# Side-chain replacements in a minibinder designed against PstS

The starting design was a 91-residue minibinder directed at PstS, the substrate-binding protein of a phosphate ABC transporter from Pseudomonadota. All structures and all gains or losses in binding were computed, and none was checked by experiment.

Target sequence: EMIQFPMVMGGIVPVVNVPGVKAGELKLTGAVLADIYLGKIKHWNDAAIAKLNPNEKLPKLPIYVVHRSDGSGTTVNFTDYLSRVSPDWQSKIGVGKDINWPSAATDIGGKGNAGVANYVTRTKGSIGYVEYAYATQNHLAYTQLQN

Starting design: GEEVSISDFNEEEEEYMQKFLEILAEMKEKGNKNITAKQILKRFMKENPGADEKTALRVQYAFAADQAKYSSDPEFYKRLAKEQEELLKQQ

Here is the predicted structure of the unmutated complex.
């Protein structure tokens, strides 16, 4: 069952850059998304991602997590969602506009929706989050939530 | 100062940034606690023998300077940018 992320993230969507995979066809669950941002899933060919995308040839490429650098309601909504779908996220990180991001090997900070989008569009292997309205206005490809 | 930002990178510079990020990711994943600009550059040039060293340094500096402002580990990137700036002066 596919549900759009903005319906469950308060108007926020994940955006990705995965070579060989159309962003709209990449399937993630909330649990996998949380594990990506926790740094527990480090490469796009991880078994947890592959199980959700059996018809995709996922690259052996590091995941570069992109987050907002500024205090943001966007980050509140994103971390609220992650807290609801991941007990591990809730206990270690929680909800906030200005959190201590768990350092993945290559976390990237972006200023505003534009900063996040700029890094995601330019960096193969990246994942970020932006406001849904921003993504549609700027024709960004966003992922689908698999329930 | 220098004014080249990552938003102005051309296709070649994006490829340089991509290769740099892959090296940095691997070094951090292996638990290297004292990653230096010289170590990154040396590995970059070894893995990419046709690459232009000055371009590699400039791209790596632009990324590090940006992340010194915006990353979750700004002190790491401040130090890295400083080291990269010093290497650029030797060019």
């Amino acid at each position: 069952e596919m549900i759009q992320f903005p319906m469950v993230m308060g108007g926020i969507v994940p955006v990705v850059n995965v070579p060989g995979v159309k962003a709209g066809e990449l399937k993630l669950t909330g649990a996998v998304l949380a594990d990506i941002y926790l740094g527990k899933i480090k490469h796009w060919n991880d078994a947890a991602i592959a199980k959700l995308n059996p018809n995709e040839k996922l690259p052996k490429l590091p995941i570069y997590v992109v987050h907002r650098s500024d205090g943001s309601g966007t980050t509140v909504n994103f971390t609220d969602y992650l807290s609801r779908v991941s007990p591990d996220w809730q206990s270690k990180i929680g909800v906030g506009k200005d959190i201590n991001w768990p350092s993945a090997a290559t976390d990237i900070g972006g200023k505003g929706n534009a900063g996040v989008a700029n890094y995601v569009t330019r960096t193969k292997g990246s994942i970020g989050y932006v406001e849904y309205a921003y993504a549609t206005q700027n024709h960004l490809a966003y992922t689908q939530l698999q329930n | 100062g220098e004014e080249v930002s990552i938003s102005d990178f051309n296709e070649e510079e994006e490829e340089y940034m991509q290769k740099f990020l892959e090296i940095l990711a691997e070094m951090k994943e292996k638990g290297n606690k004292n990653i230096t600009a010289k170590q990154i550059l040396k590995r970059f040039m070894k893995e990419n023998p046709g690459a232009d060293e000055k371009t590699a340094l400039r791209v790596q500096y632009a990324f590090a300077a940006d992340q010194a402002k915006y990353s979750s580990d700004p002190e790491f990137y401040k130090r890295l940018a400083k080291e990269q700036e010093e290497l650029l002066k030797q060019q």

The binder rested on the target mainly through helices 1 and 3. Helix 1 ran past the target's Arg122, Lys124, Tyr64, Pro62 and Ala105, with the preceding loop reaching Tyr119 and Arg122. Helix 3 and the loop after it covered the target's Tyr119, Ser69, Lys111 and the strand from Asp107 to Gly109. Replaced residues always belonged to the binder, and each round began from the best design so far.

## Round 1

Lys28 was changed to Ala, Tyr70 to Asn and Glu83 to Gln. Lys28 had packed against the target's Ala105, and Tyr70, in helix 3, against its Ser69, Gly109 and Lys111. Glu83 had no lasting contact.

The variant scored above the starting design, and all three replacements were carried forward. Ala28 still met the target's Ala105, whose backbone gained a hydrogen bond from binder Tyr77. Asn70 left the target's Lys111 but hydrogen-bonded to Ser69. A compact amide may suit this polar spot, although no replacement was tested alone.

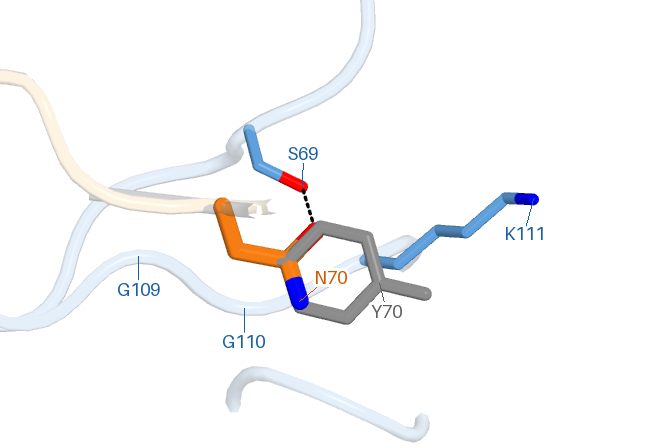
Tyr70 to Asn beside target Ser69, Gly109 and Lys111, with the old side chain gray, the new one orange and target residues blue. Here and below, any dashes link polar atoms that lie close in one sampled model; the description keeps to bonds found in a majority of the models.

## Round 2

Asn70, bonded to the target's Ser69, became Ser, and Tyr77, bonded to its Ala105 backbone, became Lys. The pair scored far below the best design so far. Ser70 still bonded to the target's Ser69 but traded Gly109 for Lys111, Lys77 found no steady partner, and binder Ser72 lost its bond to target Asp107. Keeping a bond to Ser69 was evidently not enough.

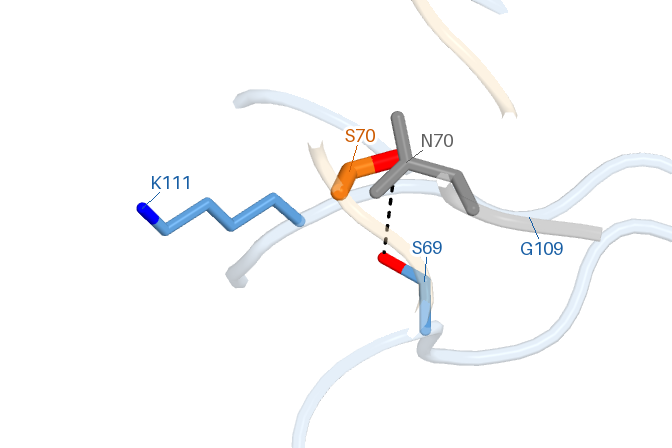
Asn70 to Ser, with target Ser69, Gly109 and Lys111.

## Round 3

Glu2 was replaced by Val and Ser5 by Glu, both in the opening loop and without steady target contact. The design scored about level. Neither new residue engaged the target, which probably explains the indifference.

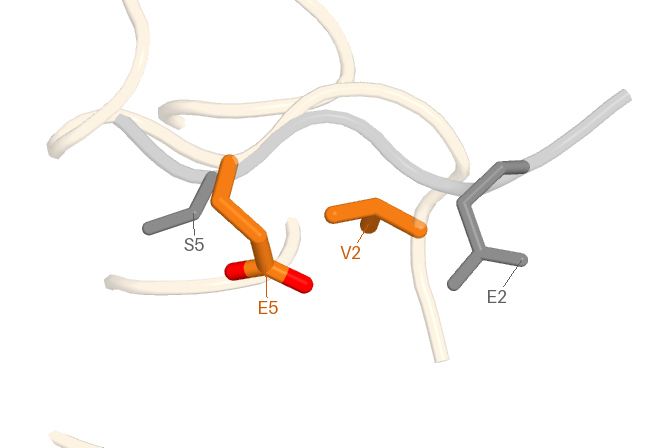
Glu2 to Val and Ser5 to Glu, with the old binder laid onto the new pose and no target residue near enough to draw.

## Round 4

Leu21 and Glu22, in helix 1, were both changed to Asp. Leu21 had packed on the target's Tyr64, which Glu22 only grazed. This variant scored far below the best design so far, and no reliable pose emerged. Putting a charge where a hydrophobic side chain had covered an aromatic ring was a plausible cause.

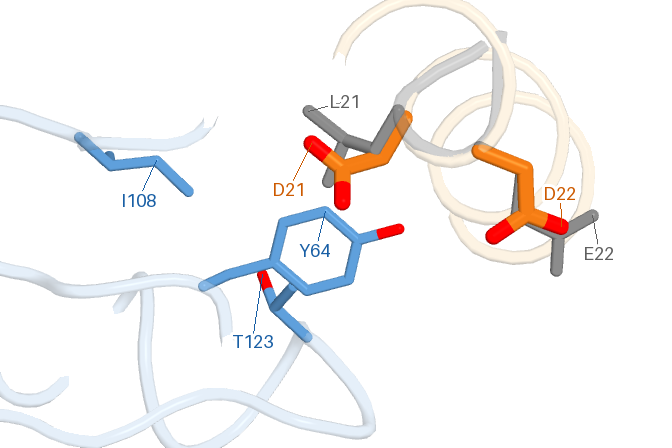
Leu21 to Asp and Glu22 to Asp, laid onto the earlier pose near target Tyr64, Ile108 and Thr123.

## Round 5

Glu14 went to Arg, Asp66 to Glu and Asn70 to Val. The old residues had formed, respectively, a salt bridge to the target's Arg122 and hydrogen bonds to its Tyr119 and Ser69.

Together they scored far below the best design so far. Arg14 brought like charge close to the target's Arg122, and Val70 could not bond to Ser69, while Glu66 kept the bond to Tyr119. Their individual costs could not be separated here.

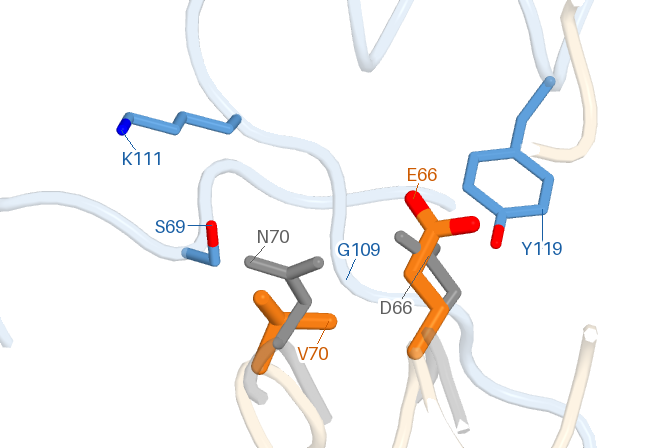
Asn70 to Val and Asp66 to Glu, with target Ser69, Gly109 and Tyr119.

## Round 6

Ser7 became Ala, Leu24 became Tyr and Glu29 became Lys. Ser7 had a backbone-mediated bond with the target's Arg122, Leu24 brushed Ala105 and Thr106, and Glu29 hydrogen-bonded to His43.

There was no appreciable change. Ala7 kept the backbone bond, and Tyr24 packed on the target's Ala105. The bonds to target His43 and, from binder Ser72, to Asp107 disappeared, suggesting that neither was essential.

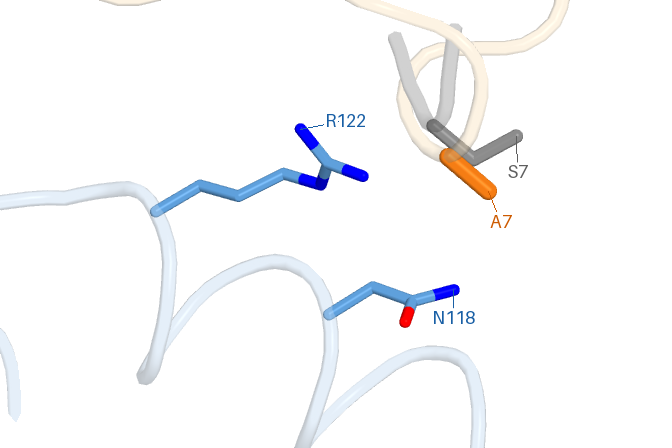
Ser7 to Ala beside target Asn118 and Arg122.

## Round 7

The replacements were Ser7 to Gly, Leu21 to Pro and Asp66 to Tyr, at positions that had touched the target's Arg122, Tyr64 and Tyr119, respectively. The result scored far below the best design so far and could not be placed with confidence. Proline lacks the backbone NH that a helix needs and may have distorted helix 1, though the bulky Tyr66 was also suspect.

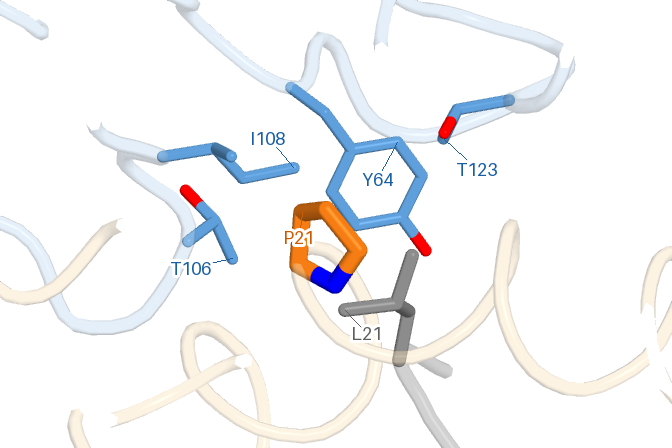
Leu21 to Pro, laid onto the earlier pose near target Tyr64, Ile108 and Thr123.

## Round 8

Phe9 was changed to Trp and Glu14 to Arg. Both had engaged the target's Arg122, through a backbone bond and a salt bridge, respectively. The variant scored on a par with the best design so far. Trp9 had no steady contact, and Arg14 packed on the target's Arg122 despite their like charges. The salt bridge thus seemed dispensable, shifting suspicion in round 5 toward Glu66 and Val70.

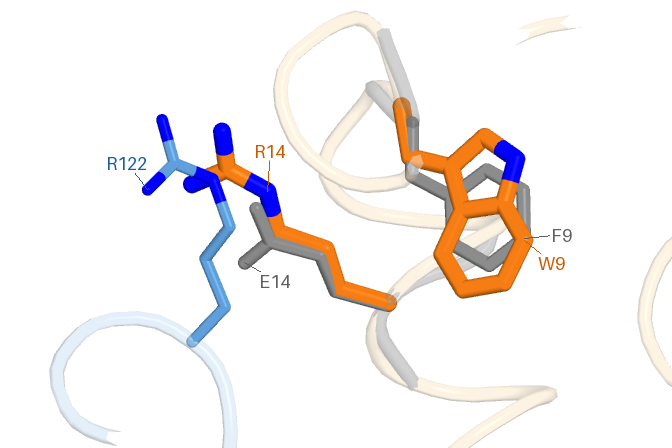
Glu14 to Arg and Phe9 to Trp, with target Arg122.

## Round 9

Glu14 and Leu21 each became Trp, and Asn70 became Arg. They had lain against the target's Arg122, Tyr64 and Ser69, respectively. The combination scored far below the best design so far, without a dependable pose. Three large side chains may have crowded the interface, and Arg70 would have carried positive charge toward the target's Lys111.

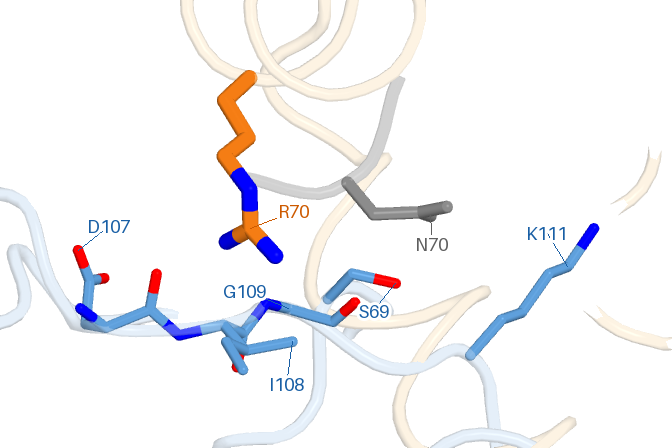
Asn70 to Arg, laid onto the earlier pose near target Ser69, Gly109 and Lys111.

## Round 10

Glu29, hydrogen-bonded to the target's His43, was replaced by Ile, and Asp66, hydrogen-bonded to its Tyr119, by Asn. This design scored below the best so far. Ile29 packed on the target's Lys42, and Asn66 still bonded to Tyr119. Because round 6 had tolerated losing the His43 bond, the neutral amide at position 66, a weaker acceptor than a carboxylate, was a possible cause.

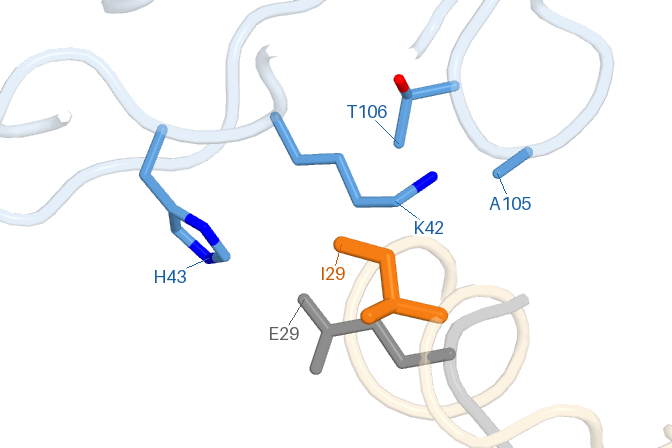
Glu29 to Ile, with target Lys42 and His43.

## Round 11

Ile6 went to Val and Phe9 to Trp. These loop residues had packed on the target's Tyr119 and made a backbone bond with its Arg122, respectively. The design scored much as before. Val6 only skimmed the target's Asn118 and Arg122, and Trp9 just reached Arg122, so the original contacts probably contributed little.

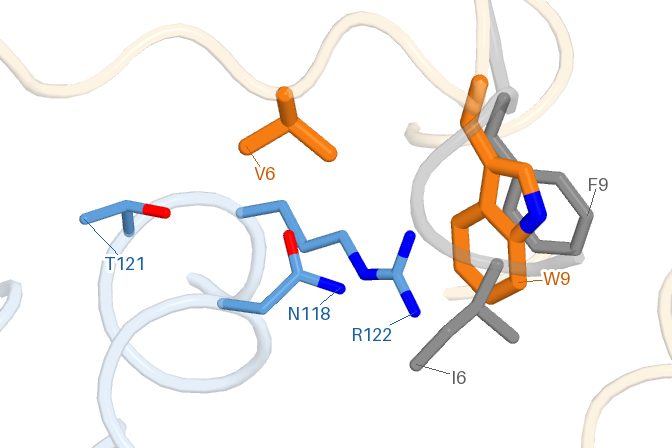
Ile6 to Val and Phe9 to Trp near target Asn118 and Arg122, with the old binder laid onto the new pose.

## Round 12

Ala25 became Ser, Phe63 became Val and Ser72 became Asn. On the target, Ala25 had touched Pro62, Phe63 had covered Ile108 and Tyr119, and Ser72 had bonded to Asp107.

The outcome was essentially a tie. Ser25 and Val63 made only faint contact, but Asn72 packed on the target's Trp101 and bonded to its backbone, and binder Met17 settled against target Arg122. Gains may have offset losses.

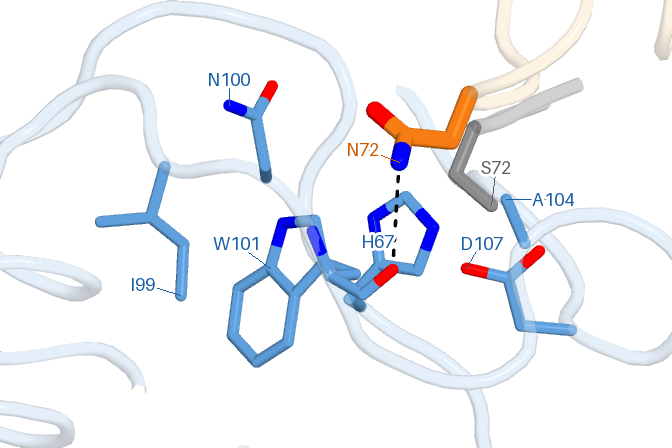
Ser72 to Asn, with target Trp101 and Asp107.

## Round 13

Leu21, packed on the target's Tyr64, was shortened to Ala, and Glu29, bonded to its His43, became Arg. The variant scored far below the best design so far. Ala21 still touched Tyr64, but binder Ala25 lost target Pro62 and binder Phe63 lost target Ile108. Arg29 merely grazed target Ala105. Since Lys had been tolerated at position 29, the missing bulk of leucine was the likelier cause.

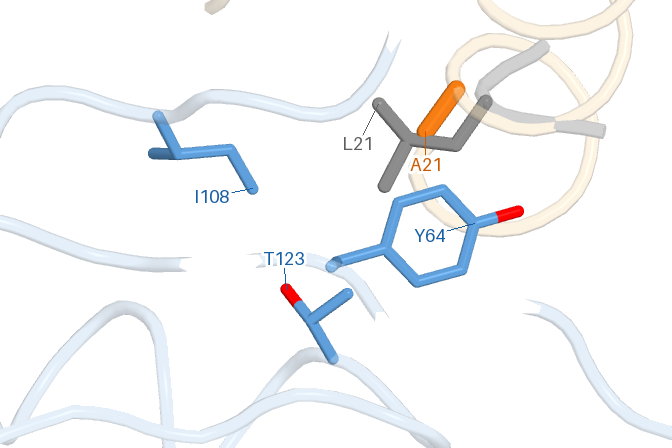
Leu21 to Ala, with target Tyr64, Ile108 and Thr123.

## Round 14

Ser7 and Glu22 were both replaced by Asp. Ser7 had made a backbone bond with the target's Arg122, while Glu22 had scarcely reached its Tyr64.

The pair scored above the best design so far, and both replacements were carried forward. Asp22 hydrogen-bonded to the target's Tyr64, including through backbone, whereas Asp7 only brushed Asn118. Binder Met17 gained packing on target Arg122, while Phe9 and Tyr77 lost their bonds. The shorter acid at position 22 may have met Tyr64 better, though its effect was not isolated. Its presence here also implicated Asp21 in round 4.

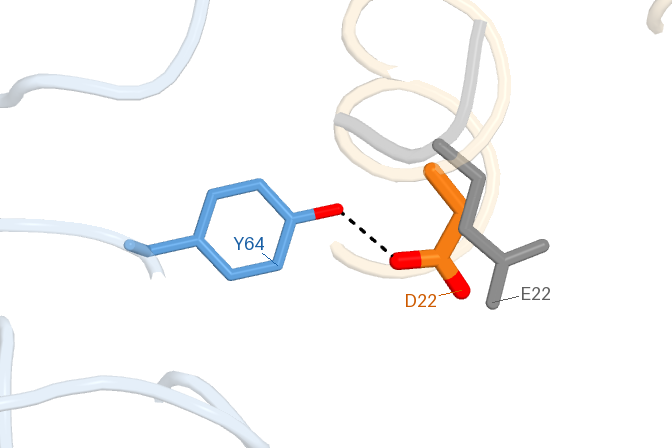
Glu22 to Asp beside target Tyr64.

## Round 15

Met17, which lay against the target's Arg122, went to Leu. Thr55 went to Ser and Lys69 to Glu, both in helix 3 without steady contacts. The variant scored about even with the best design so far. Leu17 hardly reached the target's Arg122, and binder Gln67 lost its bond to Tyr119, but Ser72 added a backbone bond with target Asp107, perhaps in compensation.

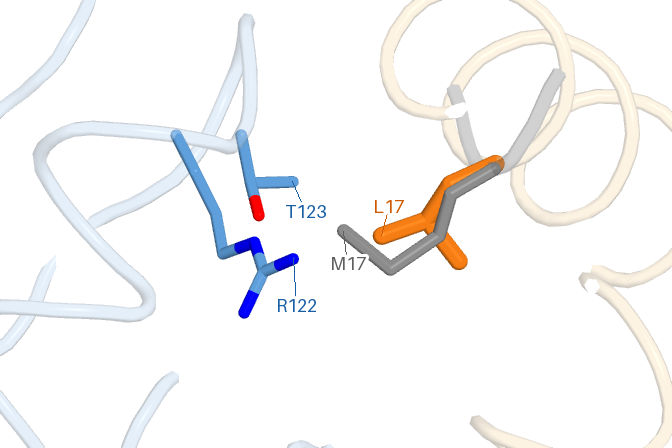
Met17 to Leu, with target Arg122 and Thr123.

## Round 16

Glu2, clear of the target, became Val, and Leu24, in slight contact with its Ala105, became Met. Little changed in how the design scored. Neither new residue held a contact, consistent with both positions being peripheral.

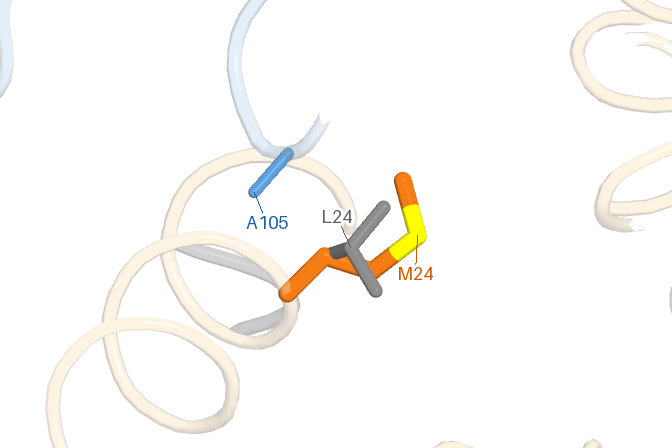
Leu24 to Met near target Ala105.

## Round 17

Leu21 was changed to Phe and Ala25 to Ser. Both had packed on the target's Tyr64, and Ala25 on its Pro62 too. The variant scored below the best design so far. Ser25 kept those contacts, and Phe21 additionally reached the target's Ile108 and Thr123. As Ser25 had been tolerated in round 12, the ring probably fitted less well than leucine, despite touching more.

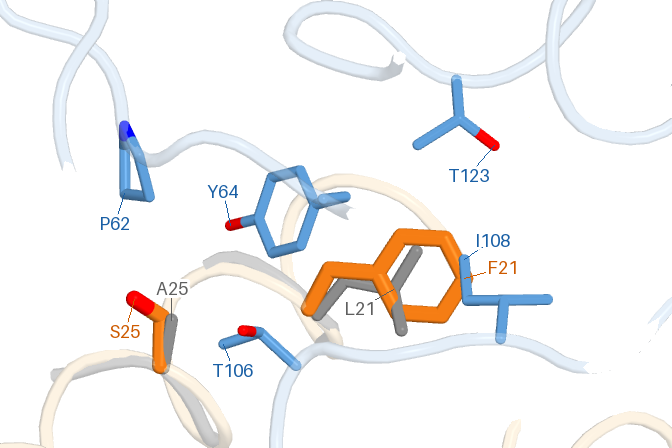
Leu21 to Phe and Ala25 to Ser, with target Pro62, Tyr64, Ile108 and Thr123.

## Round 18

Glu14, salt-bridged to the target's Arg122, became Tyr, and Asn70, bonded to its Ser69, became His. The design scored neither clearly above nor below the best so far. Tyr14 packed on the target's Arg122 without a salt bridge. His70 kept both the Ser69 bond and the Gly109 packing and added Lys111, suggesting that imidazole could stand in for the amide.

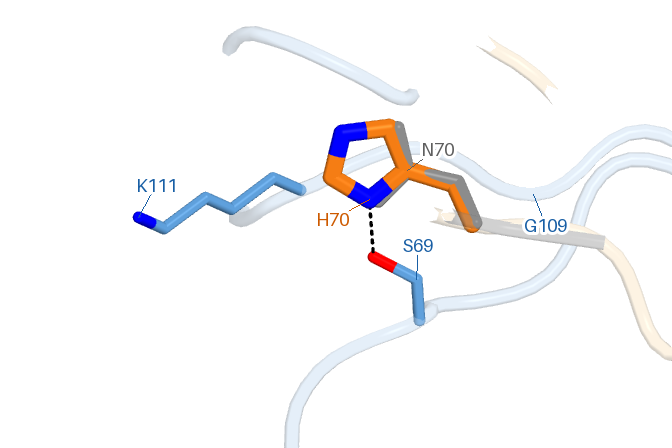
Asn70 to His, with target Ser69, Gly109 and Lys111.

## Round 19

Asp7 went to Glu, Phe9 to Met and Ser71 to Phe. These loop residues had lightly touched the target's Asn118, Arg122 and Gly109, respectively.

The variant scored far below the best design so far. Glu7 and Met9 remained marginal. Phe71 packed on the target's His67, while its neighbors Asn70 and Ser72 lost their bonds to target Ser69 and Asp107. The new ring may have displaced this segment.

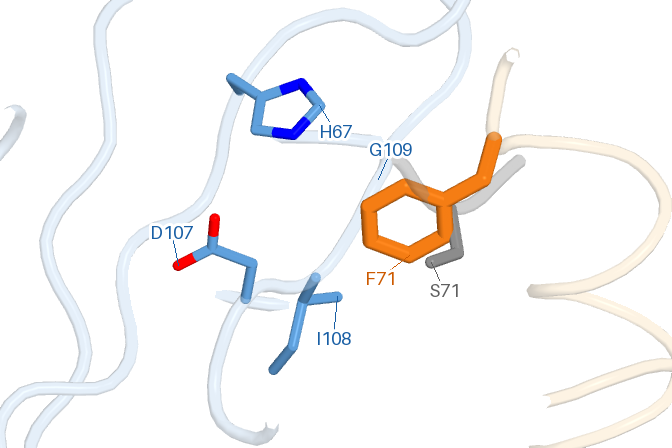
Ser71 to Phe, with target His67, Asp107 and Gly109.

## What the target wants from a binder

The best design overall came from round 14 and scored above the start, with a confidently predicted interface. It carried Ser7 to Asp, Glu22 to Asp, Lys28 to Ala, Tyr70 to Asn and Glu83 to Gln.

Final design: GEEVSIDDFNEEEEEYMQKFLDILAEMAEKGNKNITAKQILKRFMKENPGADEKTALRVQYAFAADQAKNSSDPEFYKRLAKQQEELLKQQ

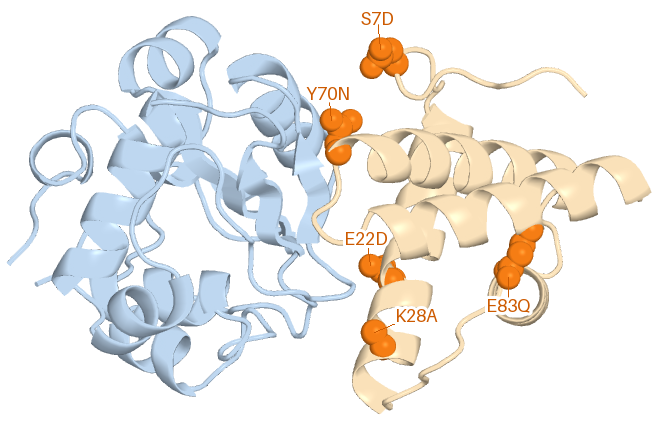
The final complex, with the target pale blue, the binder pale orange and side chains differing from the start as orange spheres.

Because replacements were always combined, preferences at single positions remained inferences. The predictions favored a medium-sized aliphatic side chain against the target's Tyr64: every variant that replaced binder Leu21 scored lower, and Asp22 supplied hydrogen bonds alongside it. In helix 3, they favored Asp66 facing the target's Tyr119, and Asn or His at position 70, bonding to target Ser69 while packing on Gly109. Binder Gln18 and Gln67, which bonded to the backbone of target Lys124 and Gly109, respectively, were never varied.

The predictions were permissive in the opening loop and around the target's Arg122, where a salt bridge appeared optional. They argued against charge, proline or a marked change of size at binder position 21, against Ser, Val or Arg at 70, against replacing Asp66, and against a bulky ring at 71.